Interviewer: The target is an ImmA/IrrE family metallo-endopeptidase from Clostridium, possibly just one domain of it.

Target sequence: MLNHINILGINYKIKYLNDLIERENLYGEIDYHKQTIRIDESMRRDRKVRTLIHEILHGIMESLGYNDINCDEEKIQNISNALYLLLENNPKLLSLFSLR

Starting antibody Fv: VH: QVQLVQSGAEVKKPGSSVKVSCKASGGIFRRFVFSWVRQAPGQGLEWMGGIAVIYNYANYAQKFQGRVTITADESTSTAYMELSSLRSEDTAVYYCARIPRLRHFNYVNKQKGTDIWGQGTTVTVSS VL: QSALTQPASVSASPGQSITISCTGTSSDKGFKNYISWYQQHPGKAPKLLIFDVSKRPSGVSHRFSGSKSGNTASLTISGLQAEDEADYYCSSRPISNIMVFGTGTKVTVL

Folding the sequences together gives this model.
Amino acid sequence: MLNHINILGINYKIKYLNDLIERENLYGEIDYHKQTIRIDESMRRDRKVRTLIHEILHGIMESLGYNDINCDEEKIQNISNALYLLLENNPKLLSLFSLR
Amino acid sequence: QVQLVQSGAEVKKPGSSVKVSCKASGGIFRRFVFSWVRQAPGQGLEWMGGIAVIYNYANYAQKFQGRVTITADESTSTAYMELSSLRSEDTAVYYCARIPRLRHFNYVNKQKGTDIWGQGTTVTVSS
Amino acid sequence: QSALTQPASVSASPGQSITISCTGTSSDKGFKNYISWYQQHPGKAPKLLIFDVSKRPSGVSHRFSGSKSGNTASLTISGLQAEDEADYYCSSRPISNIMVFGTGTKVTVL
Repeated sequence: MLNHINILGINYKIKYLNDLIERENLYGEIDYHKQTIRIDESMRRDRKVRTLIHEILHGIMESLGYNDINCDEEKIQNISNALYLLLENNPKLLSLFSLR
Repeated sequence: QVQLVQSGAEVKKPGSSVKVSCKASGGIFRRFVFSWVRQAPGQGLEWMGGIAVIYNYANYAQKFQGRVTITADESTSTAYMELSSLRSEDTAVYYCARIPRLRHFNYVNKQKGTDIWGQGTTVTVSS
Repeated sequence: QSALTQPASVSASPGQSITISCTGTSSDKGFKNYISWYQQHPGKAPKLLIFDVSKRPSGVSHRFSGSKSGNTASLTISGLQAEDEADYYCSSRPISNIMVFGTGTKVTVL
């Protein structure tokens, strides 16, 4: 599983926690101050990936200063779902970055 | 326990400015939106603006655009609202409210916290 | 940015039920996000009664219920009591740091 990610030059640690849903009613959350992304460990893999993409998009928008978009959770959800489906339906897109 | 304590009542002259403070105790200040809502005597609630503390990003009602500035100071857990070019029709009670951010995608059993409101600050504009 | 439309006043006798409507204007299609209801007694700050259309915060009487049909949200107060005499406001939140309030409804208990 992915444990770190660089978002526009900022490195975030990805923590997979048991009981995040139970303790805090959250599937996941990005923390810009601590530079961490927390994801609930108990979720299925596809739900983890969807949640991760959602939080990464928040990270991108914060780094770009698009806080009007960050305040619009519906837009974040819609864009992140579109990105998930794009990548799921086009696995060879990522292969372009793995060239040696 | 979570409380919002606002600064005291003010009497102002037309053309001046007022800055109302709203100090939050308890909770994690940066996780919330702070909204400012006023109520003129005998009138309804009127939203003025709100700040998403985590983004340091404020939105304003069009009626107040250019006259209102809303800020937040994380080091003191205090939100501020400043209204300039005061007129007699600005006489009102000014409330701050701490409201959860909308986070519906990543919810399980929605937020358990509710809105928390300050006691209100009376601002009187008279000559 | 247009206020949400509410009736100016509603009155009923103790024990009866009332319903307060809340309707967006033609420019307010934002009813798809979050709808809340507030109670305000004279001289007091507003108190949250209903959030997310129909959910009650802890400590709010089950006599208060919220619903939505099409472009109209409704607050129902059943078993009306003298203490329910107050002003009631609906609100919506199109995004996290924007609120839109209704025009307010005065409830009188006869």

Designer: All structures and outcomes here are computed, so each verdict reflects a predicted interface, not a measured affinity.

Interviewer: Numbering each chain sequentially, the first candidate has heavy chain (HC) A to L at position 52 and Y to K at position 107, plus light chain (LC) S to T at position 96. What happens?

Designer: Computed binding goes down sharply, and no reliable pose emerges. Originally, LC S96 hydrogen-bonds to target C71, backbone to backbone, while HC A52 and Y107 only graze the target. No single edit can be blamed.

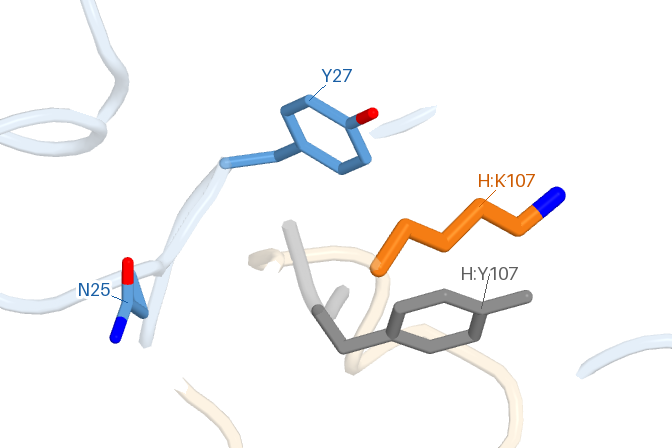
HC Y to K at position 107, overlaid on the earlier pose near N25 and Y27, with the old side chain gray, the new orange and target residues blue. Dashes in these pictures mark polar contacts in a single prediction; the text counts only contacts that most of the models share.

Interviewer: What about HC R to S at position 31, A to T at position 52 and N to H at position 109?

Designer: This comes out far behind in the prediction. It removes a like-charge pairing with target R38 and alters light contacts with C71 and N25, but the pose is too uncertain to explain the loss.

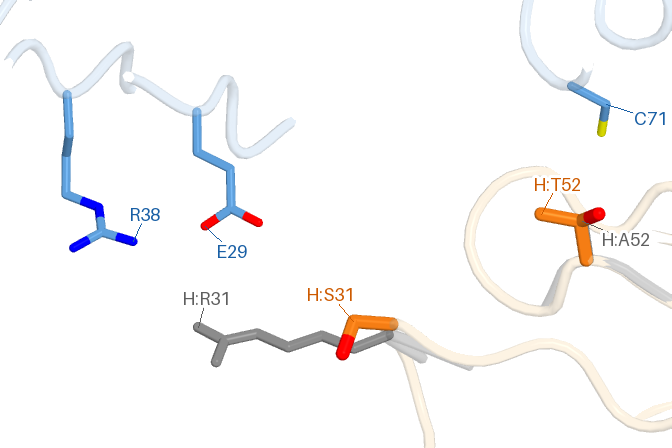
The HC edits at positions 31 and 52, overlaid on the earlier pose near target E29, R38 and C71.

Interviewer: And in CDR-H3, HC L to R at position 102, K to P at position 110 and G to N at position 113?

Designer: The predicted effect is positive, making this the incumbent. The edited residues have little target contact before or after. Elsewhere, HC R101 gains a salt bridge to target E73, HC Y107 packs against L26 and HC Y55 hydrogen-bonds to H58, though HC R30 leaves H33. The edits may jointly reshape the loop.

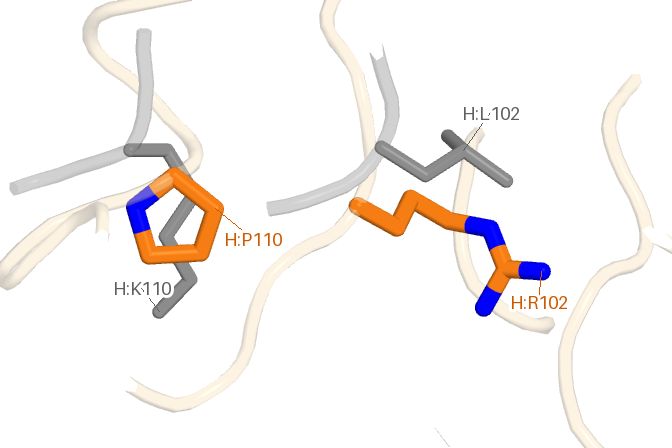
The HC edits at positions 102 and 110, with no target residue close enough to draw.

Interviewer: LC I to N at position 95, in CDR-L3?

Designer: Computed binding goes down steeply. Isoleucine rests against target C71 and D72, whereas asparagine only brushes them, and LC K29 loses its salt bridge to D72. Nonpolar bulk probably helps seat this loop.

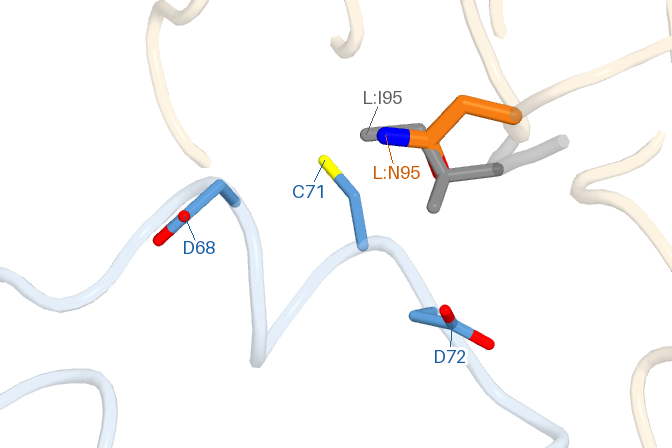
LC I to N at position 95, with target D68, C71 and D72.

Interviewer: How about CDR-H2, with HC I to V at position 54 and Y to W at position 55?

Designer: The pair comes out ahead in the prediction and is kept. Valine preserves the packing against target Y32. Tryptophan covers Y32, N67, N70 and C71 as tyrosine does, but trades a hydrogen bond to H58 for packing there and hydrogen-bonds to Y32. Its broader ring plausibly fits better, though neither edit is tested alone.

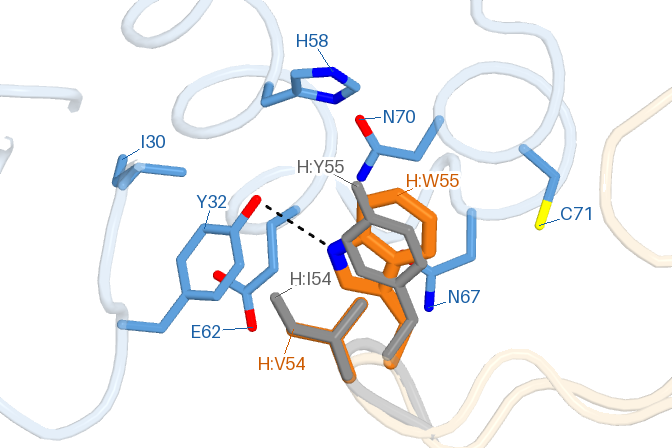
The HC edits at positions 54 and 55, with target residues including Y32, H58, N67 and C71.

Interviewer: HC V to P at position 108?

Designer: Computed binding goes up, giving a new incumbent. Valine contacts target I21 and Y27 and makes backbone hydrogen bonds with N25. Proline, lacking an amide hydrogen, gives up that bonding but nestles against I21, N25, L26 and Y27. Wider packing and a stiffer loop seem to outweigh the loss.

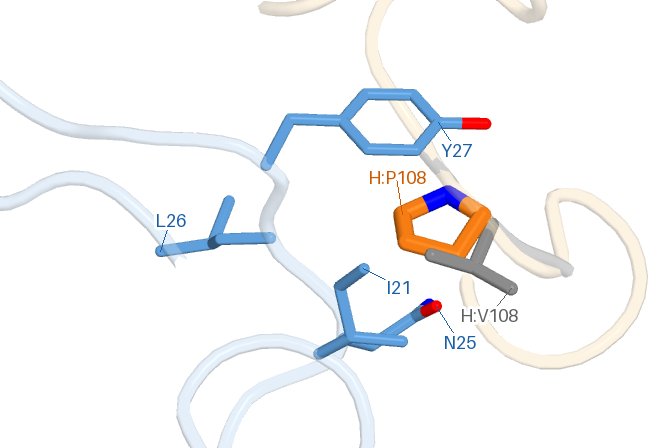
HC V to P at position 108, with target I21, N25, L26 and Y27.

Interviewer: Next, HC R to Y at position 31, V to G at position 54 and Y to T at position 107?

Designer: The predicted effect is strongly negative. In the incumbent, HC R31 forms salt bridges with target E24 and E29, which tyrosine cannot, although it hydrogen-bonds to R38. Glycine abandons target Y32, and threonine loses L26. Any of these could contribute.

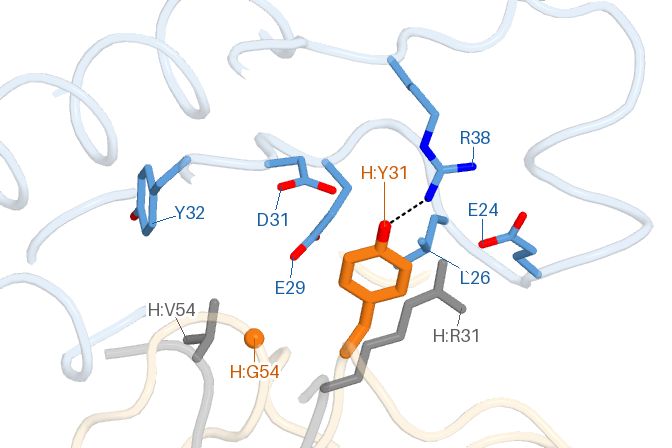
The HC edits at positions 31 and 54, with target residues including E24, E29, Y32 and R38.

Interviewer: HC N to E at position 113?

Designer: Computed binding is essentially unchanged, so the incumbent stays. A glancing contact with target N25 becomes a hydrogen bond, perhaps one little better than bonding to water.

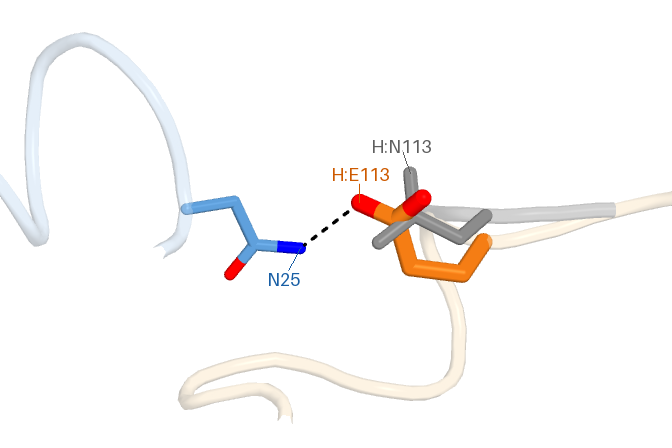
HC N to E at position 113, with target N25.

Interviewer: What does HC Y to G at position 107 do?

Designer: It falls far behind in the prediction. The ring's packing against target L26 disappears, and neighboring HC P108 loses L26 too. Glycine likely both uncovers that hydrophobic residue and loosens the loop.

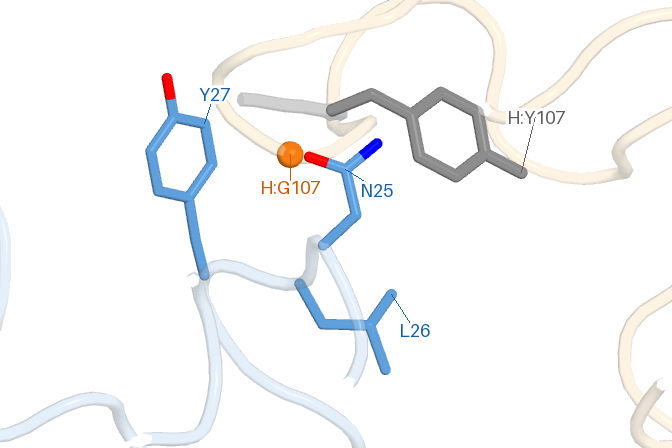
HC Y to G at position 107, with target N25, L26 and Y27.

Interviewer: HC K to V at position 112, with LC N to L at position 97?

Designer: Computed binding drops a long way. HC position 112 only skims target N25 either way. Leucine weakens LC N97's contact with target C71, and LC I95 loses that residue as well. Disturbed packing there is a possible cause, but the edits aren't separated.

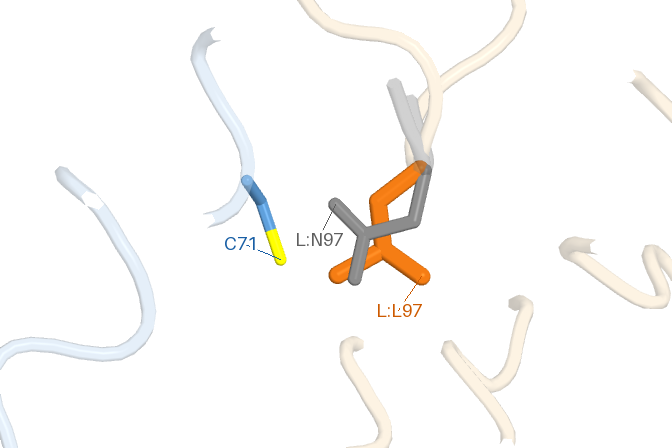
LC N to L at position 97, with target C71.

Interviewer: LC Y to F at position 34, in CDR-L1?

Designer: The predicted effect is neutral, and the edit isn't kept. Both rings lie against target E74, suggesting the hydroxyl is dispensable.

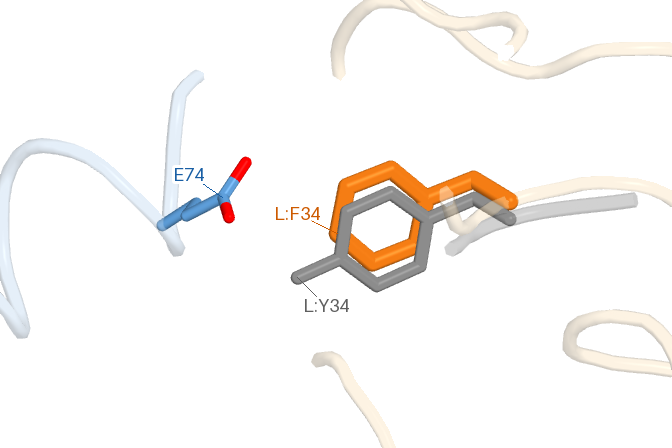
LC Y to F at position 34, with target E74.

Interviewer: Suppose we combine HC W to Y at position 55 and N to M at position 106 with LC I to Y at position 95?

Designer: That comes out behind in the prediction. HC Y55 lacks tryptophan's hydrogen bond to target Y32 and its packing on H58 and E62. Methionine settles against H54 and LC Y95 reaches D68, but LC S96 loses its hydrogen bonds to C71. The new contacts apparently don't compensate.

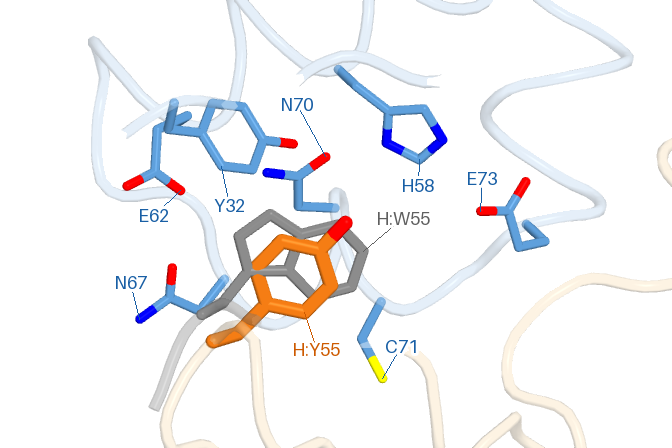
HC W to Y at position 55, with target residues including Y32, H58 and E62.

Interviewer: And LC I to G at position 95?

Designer: The predicted effect is heavily negative. Packing against target C71 and D72 vanishes, and HC W55 slips off E62 and N67. As with asparagine, losing isoleucine seems to unsettle the wider interface.

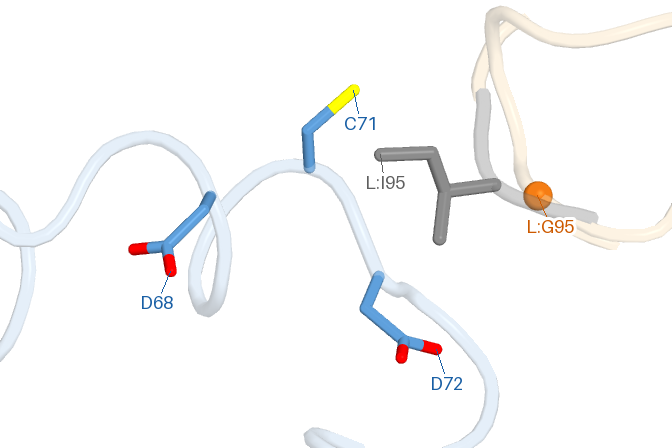
LC I to G at position 95, with target D68, C71 and D72.

Interviewer: HC V to L at position 54, plus LC Y to R at position 34?

Designer: Computed binding goes down. Leucine still meets target Y32, and arginine replaces ring packing on E74 with a salt bridge. These contacts don't explain the decline.

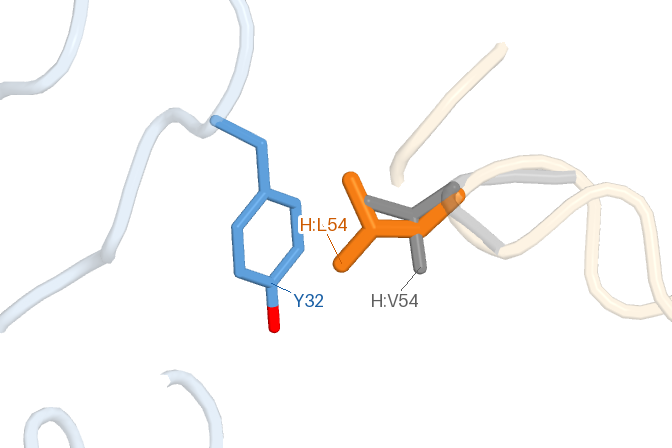
HC V to L at position 54, with target Y32.

Interviewer: What about HC R to D at position 31 and N to R at position 109?

Designer: The candidate lands far behind in the prediction, and its pose shifts. Aspartate loses the salt bridges to target E24 and E29, which would be expected to repel it. HC R109 touches target N25 but loses the backbone hydrogen bond. Either edit could drive the shift.

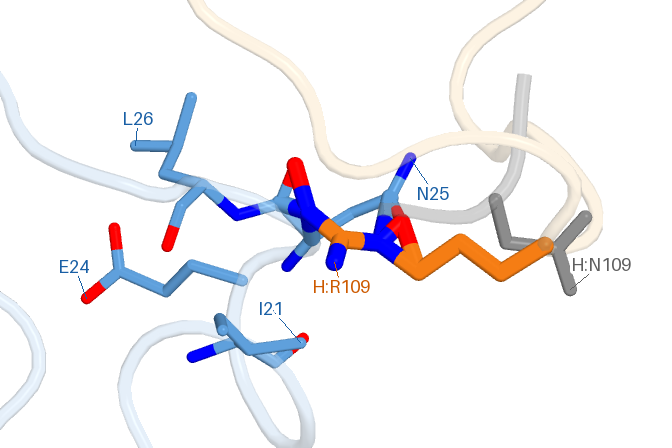
HC N to R at position 109, with target I21, E24, N25 and L26.

Interviewer: LC S to Y at position 96?

Designer: Computed binding goes down drastically, leaving no trustworthy pose. Serine sits tight against target C71, hydrogen-bonding to its backbone. A large ring probably has no room there.

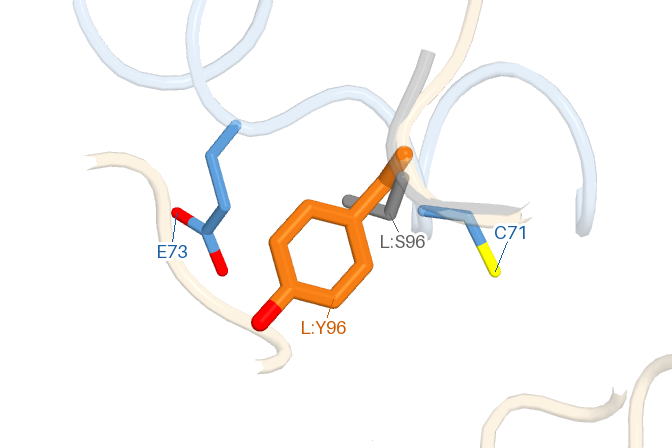
LC S to Y at position 96, overlaid on the earlier pose near target C71 and E73.

Interviewer: HC P to I at position 108, with LC S to D at position 96?

Designer: The predicted effect is negative. Isoleucine keeps target I21 and Y27 but loses N25 and L26. Aspartate retains the backbone pairing with C71, yet loses serine's additional hydrogen bond and puts negative charge near E73. Both edits may cost something.

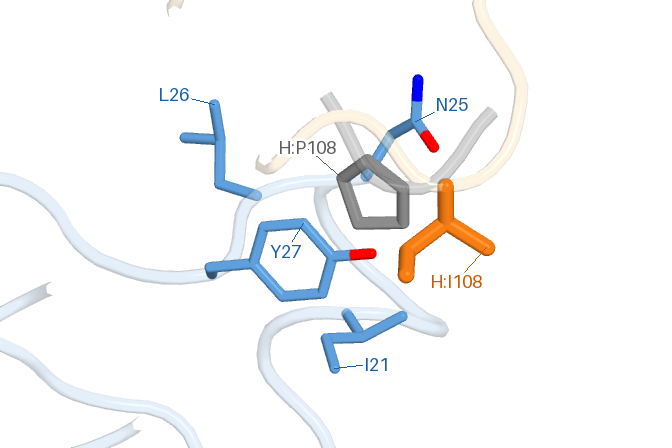
HC P to I at position 108, with target I21, N25, L26 and Y27.

Interviewer: Which candidate is best overall?

Designer: The incumbent carrying HC V54, W55, R102, P108, P110 and N113, with the LC unchanged. It comes out far ahead of the start in the prediction, with a confidently modelled interface.

Its sequence: VH: QVQLVQSGAEVKKPGSSVKVSCKASGGIFRRFVFSWVRQAPGQGLEWMGGIAVVWNYANYAQKFQGRVTITADESTSTAYMELSSLRSEDTAVYYCARIPRRRHFNYPNPQKNTDIWGQGTTVTVSS VL: QSALTQPASVSASPGQSITISCTGTSSDKGFKNYISWYQQHPGKAPKLLIFDVSKRPSGVSHRFSGSKSGNTASLTISGLQAEDEADYYCSSRPISNIMVFGTGTKVTVL

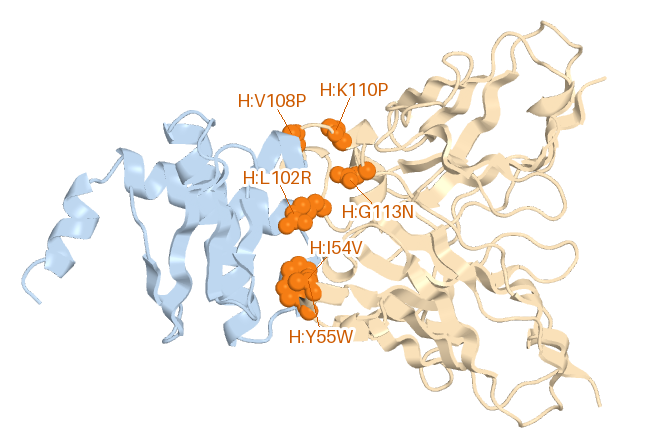
The final complex, target pale blue and binder pale orange, with side chains that differ from the start as orange spheres.

Interviewer: What does this target want from a binder?

Designer: The predictions favor close packing in two regions. Against target I21 and N25 to Y27, they favor the rings of HC Y107 and P108. Across target Y32, H58 and N67 to D72, they favor a broad aromatic at HC position 55 beside compact V54, hydrophobic LC I95, and small, hydrogen-bonding LC S96. HC Y57 and F105 also pack against the target, though neither is varied.

Positive charges on HC R31 and R101 and LC K29 complement the target's acidic residues in the model, and LC position 34 accepts tyrosine or phenylalanine. The predictions argue against stripping side chains from HC 107 or LC 95 and against bulk at LC 96. Less firmly, they disfavor acids at HC 31 or LC 96, and an added hydrogen bond or salt bridge is no guarantee of better computed binding.